# Antibody substitutions against a Streptomyces toxin-antitoxin protein

Target sequence: MTWRVIIPTDFQQRIWDLPPGPRSALHDFVAERLRIDPHAATSPYGQDPGGPVQVRTAAVGPLITAWIVSAKSGDITLVELVHAG

Starting antibody Fv: VH: EVQLVESGGALVQPGRSLRLSCAASGFTFSDTNMHWVRQAPGKGLEWVSGIFPGGNPFGYADSVKGRFTISRDNAKNSLYLQVNSLRAEDTALYYCVKVLEEDGYLPIDVGTFDYWGQGTLVTVSS VL: DIVMTQFPLSLPVTPGEPASISCRSSQSLKLSSGKTKLDWYLQKPGQSPQLLIYLASNRASGVPDRFSGSGSGTDFTLKISRVEAEDVGVYYCMQIYDTPTFGQGTRLEIK

The target is the cytotoxic translational repressor of a toxin-antitoxin system from Streptomyces jumonjinensis. The site comprises helical residues T9, Q12, Q13, I15, W16, R23, S24, H27, D28, V30, E32 and R35, with V5 in a strand and I7 in a loop. Antibody residues are marked VH or VL and numbered sequentially along each chain; unmarked residues are the target's.

All structures and binding outcomes here are computed, not measured in a laboratory. Each candidate is built from, and compared with, the incumbent, the best design so far. The first incumbent is the starting Fv, which has no reliably predicted position on the target.

## VH D109E + VL S33A

Would you expect VH D109E + VL S33A to loosen the antibody's hold? No, the predicted hold is about the same. A longer acid in CDR-H3 and a lost hydroxyl in CDR-L1 leave the placement uncertain, and the incumbent stays.

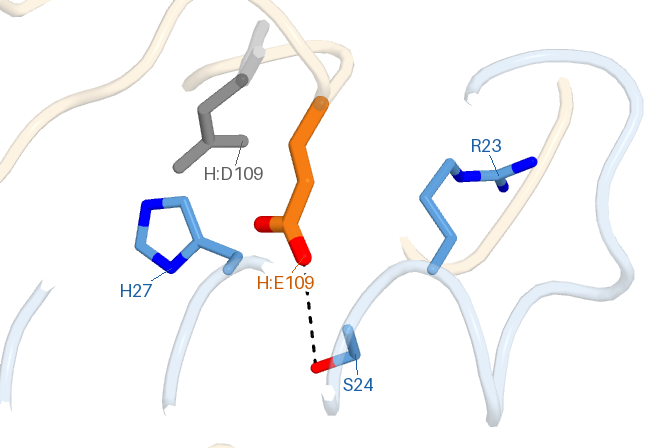
VH D109E near R23, S24 and H27, with the old side chain gray, the new one orange and target residues blue. Only one of the repeated predictions is pictured each time, with dashes for its possible hydrogen bonds; the discussion ignores those that don't recur across predictions.

## VH V110H + VL D98E

Does VH V110H + VL D98E bind more tightly or more loosely? More loosely, by prediction. CDR-H3 gains a polar ring and CDR-L3 a longer acid, but neither design docks convincingly, so contacts cannot explain the decline.

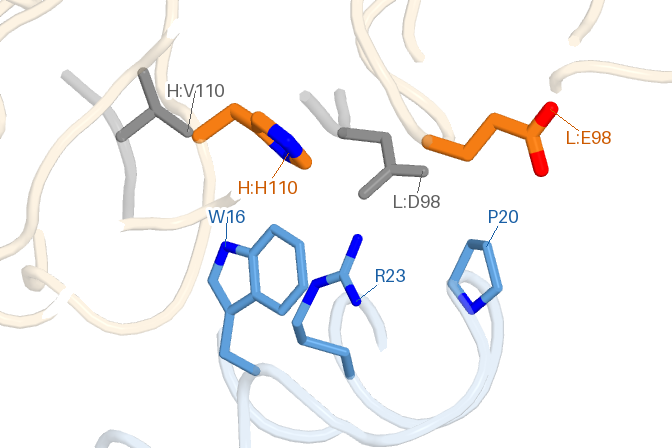
VL D98E and VH V110H with W16, P20 and R23.

## VH P57T + VH D109E + VL Y97L

Which way does affinity move with VH P57T + VH D109E + VL Y97L? Upward in the prediction, and this candidate becomes the incumbent.

A defined interface appears. VH T57 in CDR-H2 grazes Q13 and W16, while VH E109 lies against S24 and H27 and hydrogen-bonds to S24. VL L97 in CDR-L3 rests on P20, its backbone hydrogen-bonding to R23. VH D109E brought no gain in its earlier pairing, so the other substitutions probably matter, though none is isolated.

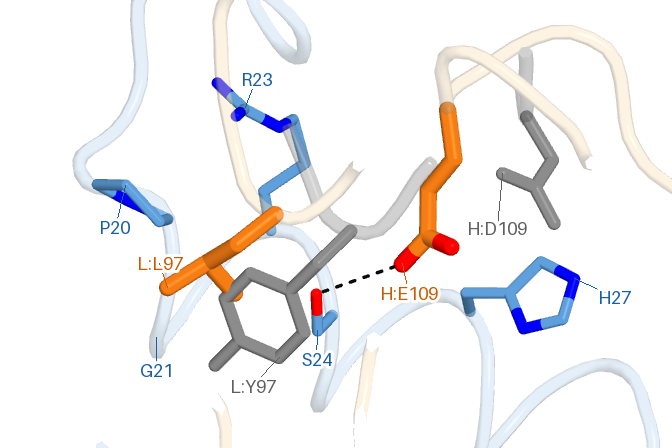
VL Y97L and VH D109E with P20, G21, R23, S24 and H27.

## VH F58M + VH P107S + VL S32L

Should VH F58M + VH P107S + VL S32L loosen the hold? Yes, the modelled hold loosens and the placement becomes uncertain.

In the incumbent, VH F58 lies against W16 and bonds to it through the backbone. A flexible methionine may match that broad indole less well than a flat ring does. VH P107 only brushes Q12 but may stiffen CDR-H3, and VL S32 has no lasting contact.

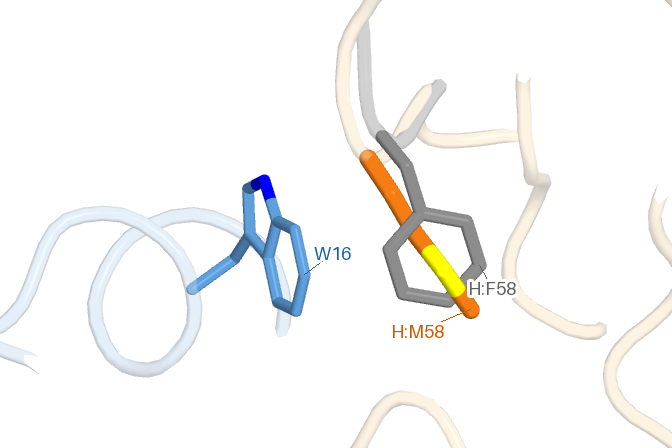
VH F58M beside W16.

## VH Y105V + VL L97H

Is binding tighter or looser with VH Y105V + VL L97H? It is predicted to be looser, with no dependable docking.

VH Y105 has only a glancing contact with H27, whereas VL L97 covers P20 and bonds to R23. Leucine may suit the nonpolar proline better than a polar ring, though the valine could also contribute.

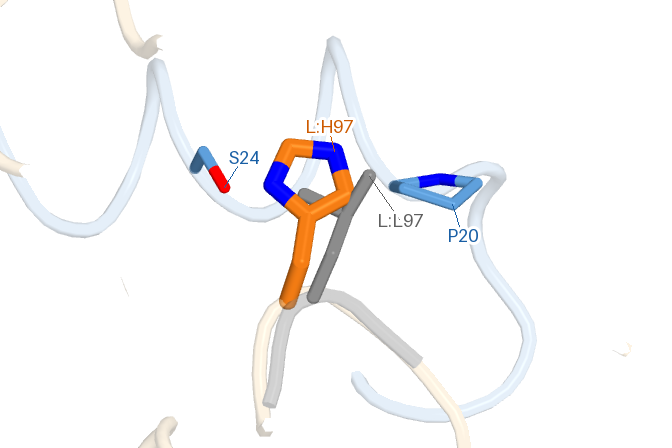
VL L97H with P20 and S24.

## VH E109F + VL K35N + VL D98Q

Where does affinity go with VH E109F + VL K35N + VL D98Q? Sharply downward in the prediction, and the interface is no longer defined.

The incumbent's VH E109 hydrogen-bonds to S24, VL K35 forms a salt bridge with D28, and VL D98 forms one with R23 while touching P20. Neutral replacements cannot make salt bridges, and phenylalanine cannot replace the hydrogen bond. Losing these together plausibly explains the fall.

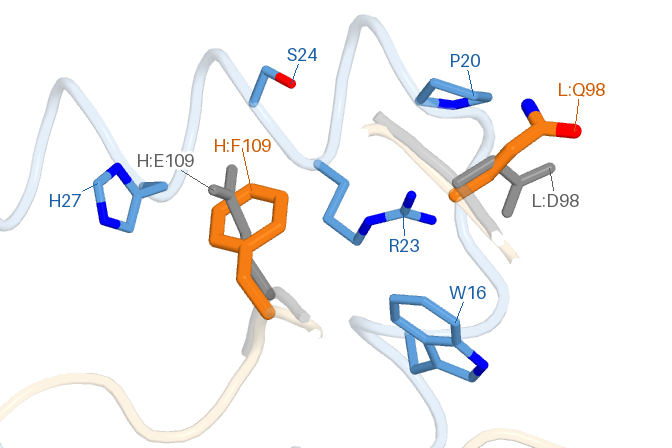
VH E109F and VL D98Q with W16, P20, R23, S24 and H27.

## VH I108T + VL L31I + VL S32V

Would you expect VH I108T + VL L31I + VL S32V to weaken binding? No, predicted binding is about level, and the incumbent stays.

VH I108 nestles among I7, I15, L26 and H27, of which threonine keeps only I15. VL L31 sits against S24, while isoleucine merely skims S24 and D28. VL position 32 makes no lasting contact either way. The tolerance suggests that extensive hydrophobic contact at VH 108 is dispensable.

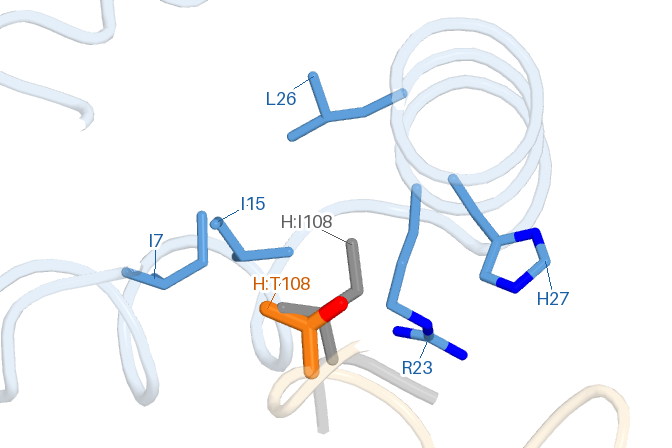
VH I108T with I7, I15, R23, L26 and H27.

## VH L106G + VH I108L + VL L31Y

Does VH L106G + VH I108L + VL L31Y bind more tightly or more loosely? Neither; it is predicted to bind about as well and is not carried forward.

Glycine gives up the contacts of VH L106 with H27 and V30. VH L108 keeps isoleucine's partners and also reaches V30, and VL Y31 adds G21 to S24. The gains may offset the loss.

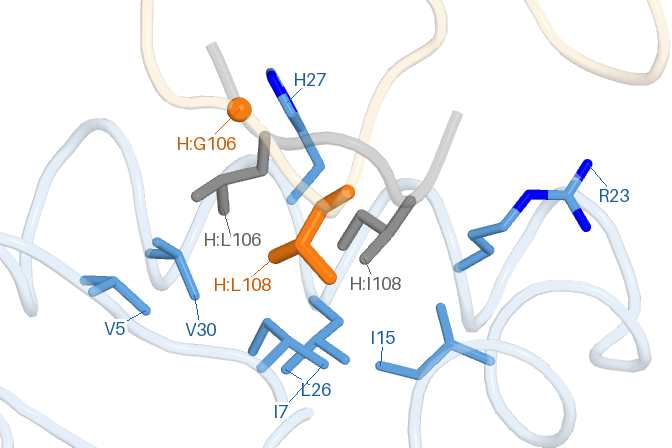
VH I108L and VH L106G with I7, I15, L26, H27 and V30.

## VH T57A + VL S32A + VL K35E

Which direction does affinity take with VH T57A + VL S32A + VL K35E? Downward, as computed, and the docking becomes unreliable.

VL K35E puts an acid where lysine pairs with D28, so repulsion is a plausible cause. VH T57A also trims a residue lightly touching Q13 and W16, while VL S32 has no steady partner to lose.

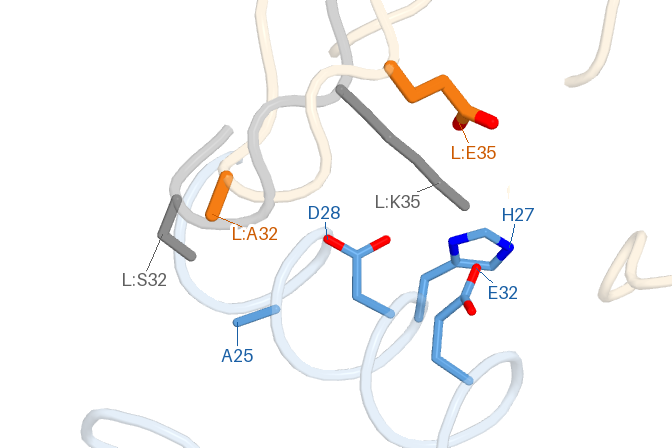
VL K35E and VL S32A with A25, H27, D28 and E32.

## VH N56Q + VH E102Y + VL S33A

Should VH N56Q + VH E102Y + VL S33A loosen the hold? No, the predicted hold tightens, making this the incumbent.

VH E102 has no regular partner, but tyrosine there hydrogen-bonds to H27. VH Q56 trades asparagine's bond to the T9 backbone for light contact with T9 and Q13, and VL A33 gives up serine's bond to D28. Elsewhere, the VL K35 backbone bonds to D28 and VL L31 reaches G21, while VH L106 leaves H27 and VH I108 leaves L26. Such mixed changes single out no cause.

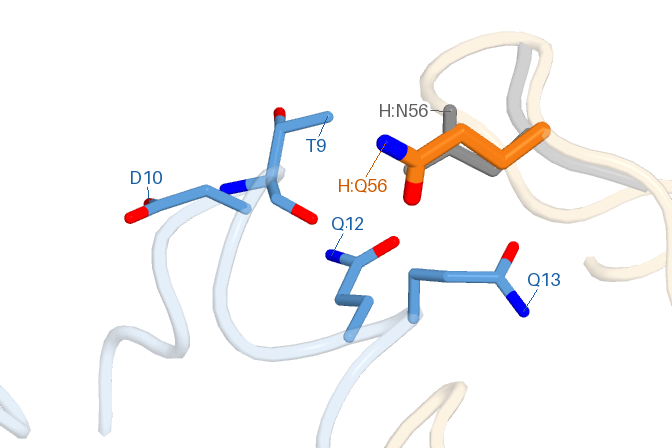
VH N56Q with T9, D10, Q12 and Q13.

## VH D103E + VH I108D + VH D114A

Is binding tighter or looser with VH D103E + VH I108D + VH D114A? Looser, according to the prediction.

VH D103 holds R35 by a salt bridge and a backbone hydrogen bond, but glutamate hardly reaches it, suggesting that the acid's length matters. VH D108 leaves I7, keeps I15, meets Q12 and hydrogen-bonds to H27. VH 114 stays out of steady contact. VL K35 also loses its links to D28 and E32, and VL L97 leaves P20.

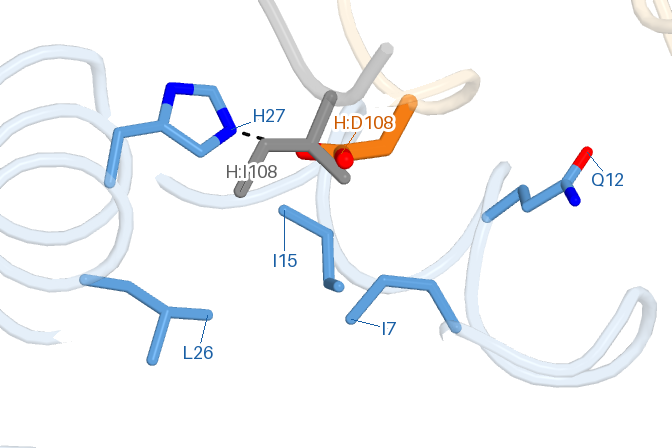
VH I108D with I7, Q12, I15, L26 and H27.

## VH I108D + VL K37Q

How does affinity move with VH I108D + VL K37Q? Strongly upward in the prediction, and this candidate becomes the incumbent.

The antibody shifts on the target. Where isoleucine touched I7, I15 and H27, VH D108 lies against I15 and W16, forms a salt bridge with R23 and hydrogen-bonds to H27. VL Q37 drops lysine's faint contacts with S24 and D28. VH F52 and VH T57 engage Q13 and VH L106 regains H27, although VL K35 releases D28 and E32.

A short acid appears to suit this spot, where hydrophobic surface borders arginine and histidine. Yet the previous candidate has the same aspartate without the R23 bridge and fares worse, so any benefit seems to depend on the accompanying substitutions.

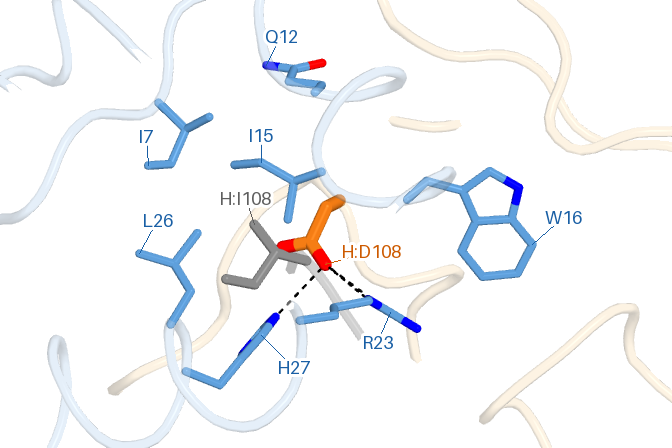
VH I108D with I15, W16, R23 and H27.

## VH F52I + VH P53T + VH D108P

Would you expect VH F52I + VH P53T + VH D108P to loosen the hold? Yes, the modelled hold is much looser, and the antibody shifts again.

VH P108 touches Q12 and I15 but cannot reproduce aspartate's bonds to R23 and H27. VH F52 spans Q12, Q13 and W16, whereas isoleucine just brushes Q12. VH T53 loses proline's slight contacts with T9 and Q12. New CDR-H3 contacts with R4, A31 and R35 apparently fail to compensate.

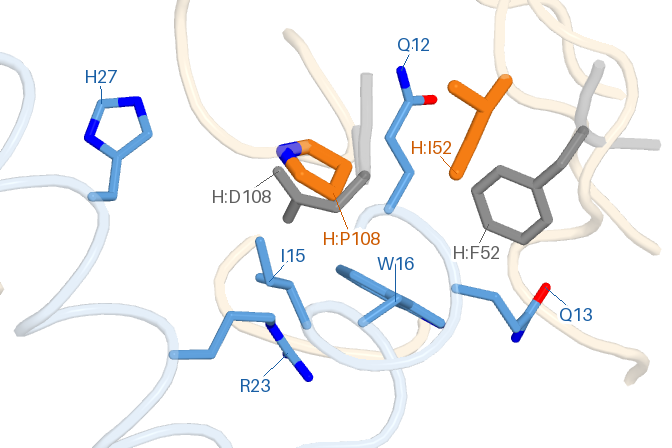
VH D108P and VH F52I with Q12, Q13, I15, W16, R23 and H27.

## VH Q56T + VH F58Y + VL K35W

Does VH Q56T + VH F58Y + VL K35W bind more tightly or more loosely? Far more loosely, by prediction, with no trustworthy placement.

In the incumbent, VH Q56 rests against Q13, VH F58 against W16, and VL K35 hydrogen-bonds to H27. Threonine is shorter, tyrosine adds a hydroxyl, and tryptophan replaces a flexible amine with a bulky ring. Any of these could disturb the fit.

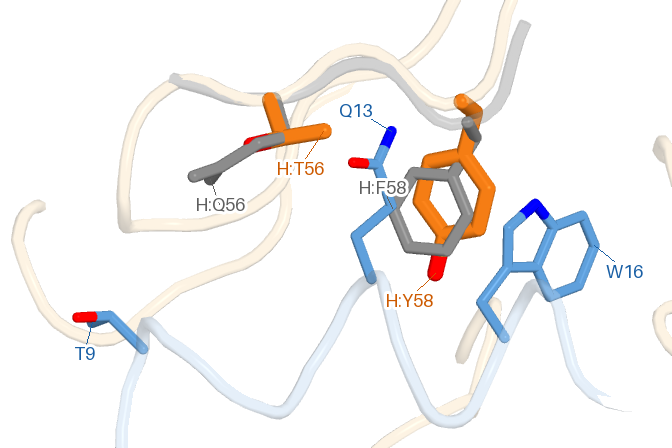
VH Q56T and VH F58Y laid onto the incumbent's pose, with T9, Q13 and W16.

## VH T57P + VH E109D + VL A33S

Which way does affinity go with VH T57P + VH E109D + VL A33S? Steeply downward, as computed, and the docking becomes uncertain.

All three restore starting residues. The incumbent's VH T57 and VL A33 use their backbones to hydrogen-bond to Q13 and D28, respectively, and VH E109 leans on H27. Proline may distort CDR-H2 and aspartate may fall short, but their effects cannot be separated.

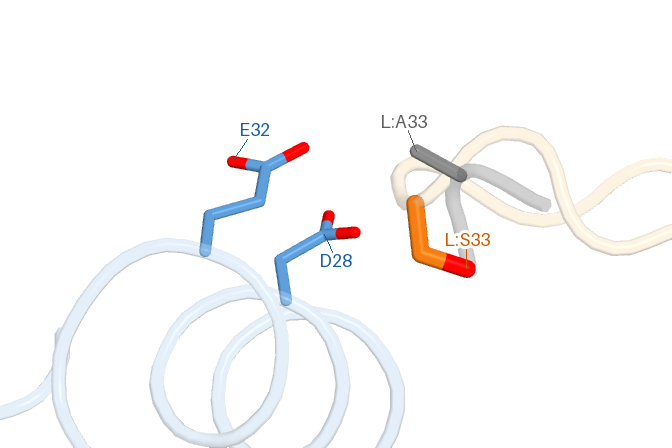
VL A33S laid onto the incumbent's pose, with D28 and E32.

## VH T57R + VH G104D + VL S32K

Should VH T57R + VH G104D + VL S32K weaken binding? Yes, predicted binding is far weaker, with no settled position on the target.

Larger, charged residues replace VH T57 at Q13, VH G104 at the edge of R35, and VL S32, which by now sits against H27. Crowding or lost glycine flexibility could be responsible.

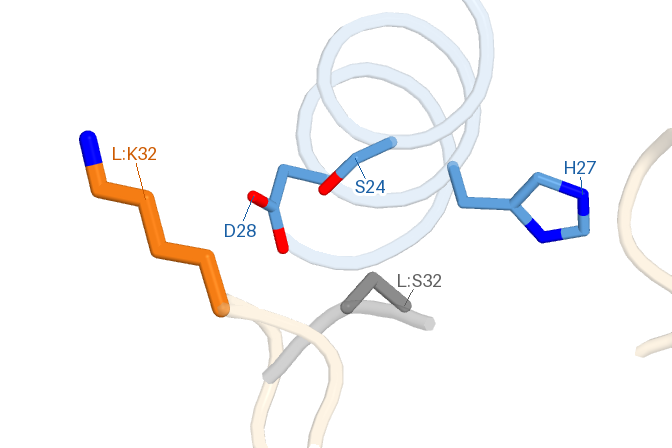
VL S32K laid onto the incumbent's pose, with S24, H27 and D28.

## The resulting design

The best design is the VH I108D + VL K37Q candidate, which also carries VH N56Q + VH P57T + VH E102Y + VH D109E + VL S33A + VL Y97L. It has a confidently modelled interface and far better predicted binding than the start.

Final sequence: VH: EVQLVESGGALVQPGRSLRLSCAASGFTFSDTNMHWVRQAPGKGLEWVSGIFPGGQTFGYADSVKGRFTISRDNAKNSLYLQVNSLRAEDTALYYCVKVLEYDGYLPDEVGTFDYWGQGTLVTVSS VL: DIVMTQFPLSLPVTPGEPASISCRSSQSLKLSAGKTQLDWYLQKPGQSPQLLIYLASNRASGVPDRFSGSGSGTDFTLKISRVEAEDVGVYYCMQILDTPTFGQGTRLEIK

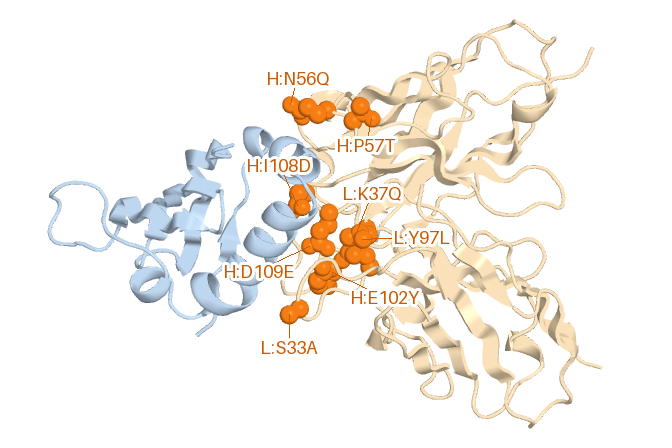
The final complex, with the target pale blue, the antibody pale orange and side chains that differ from the start as orange spheres.

## What this target wants

The predictions favor aromatic cover for W16 from VH F52 and VH F58, supported by VH V110, with VH Q56 and VH T57 at Q13. In CDR-H3 they favor short acids facing the arginines: VH D103 at R35, and VH D108 at R23 and H27, the latter in the company of VL Q37. Nonpolar VH L106 and VH P107 cover V30 and I7, while VH E109 flanks H27.

VL L31, VL S32 and VL K35 also surround H27, through nonpolar contact, a small side chain and a hydrogen bond. Backbone bonds from VL L31, VL A33 and VL L97 hold S24, D28 and R23.

The predictions disfavor replacing the CDR-H2 phenylalanines, VH T57 or VL K35, lengthening VH D103, and putting proline at VH 108. Because every candidate combines substitutions, these preferences remain inferences about individual positions.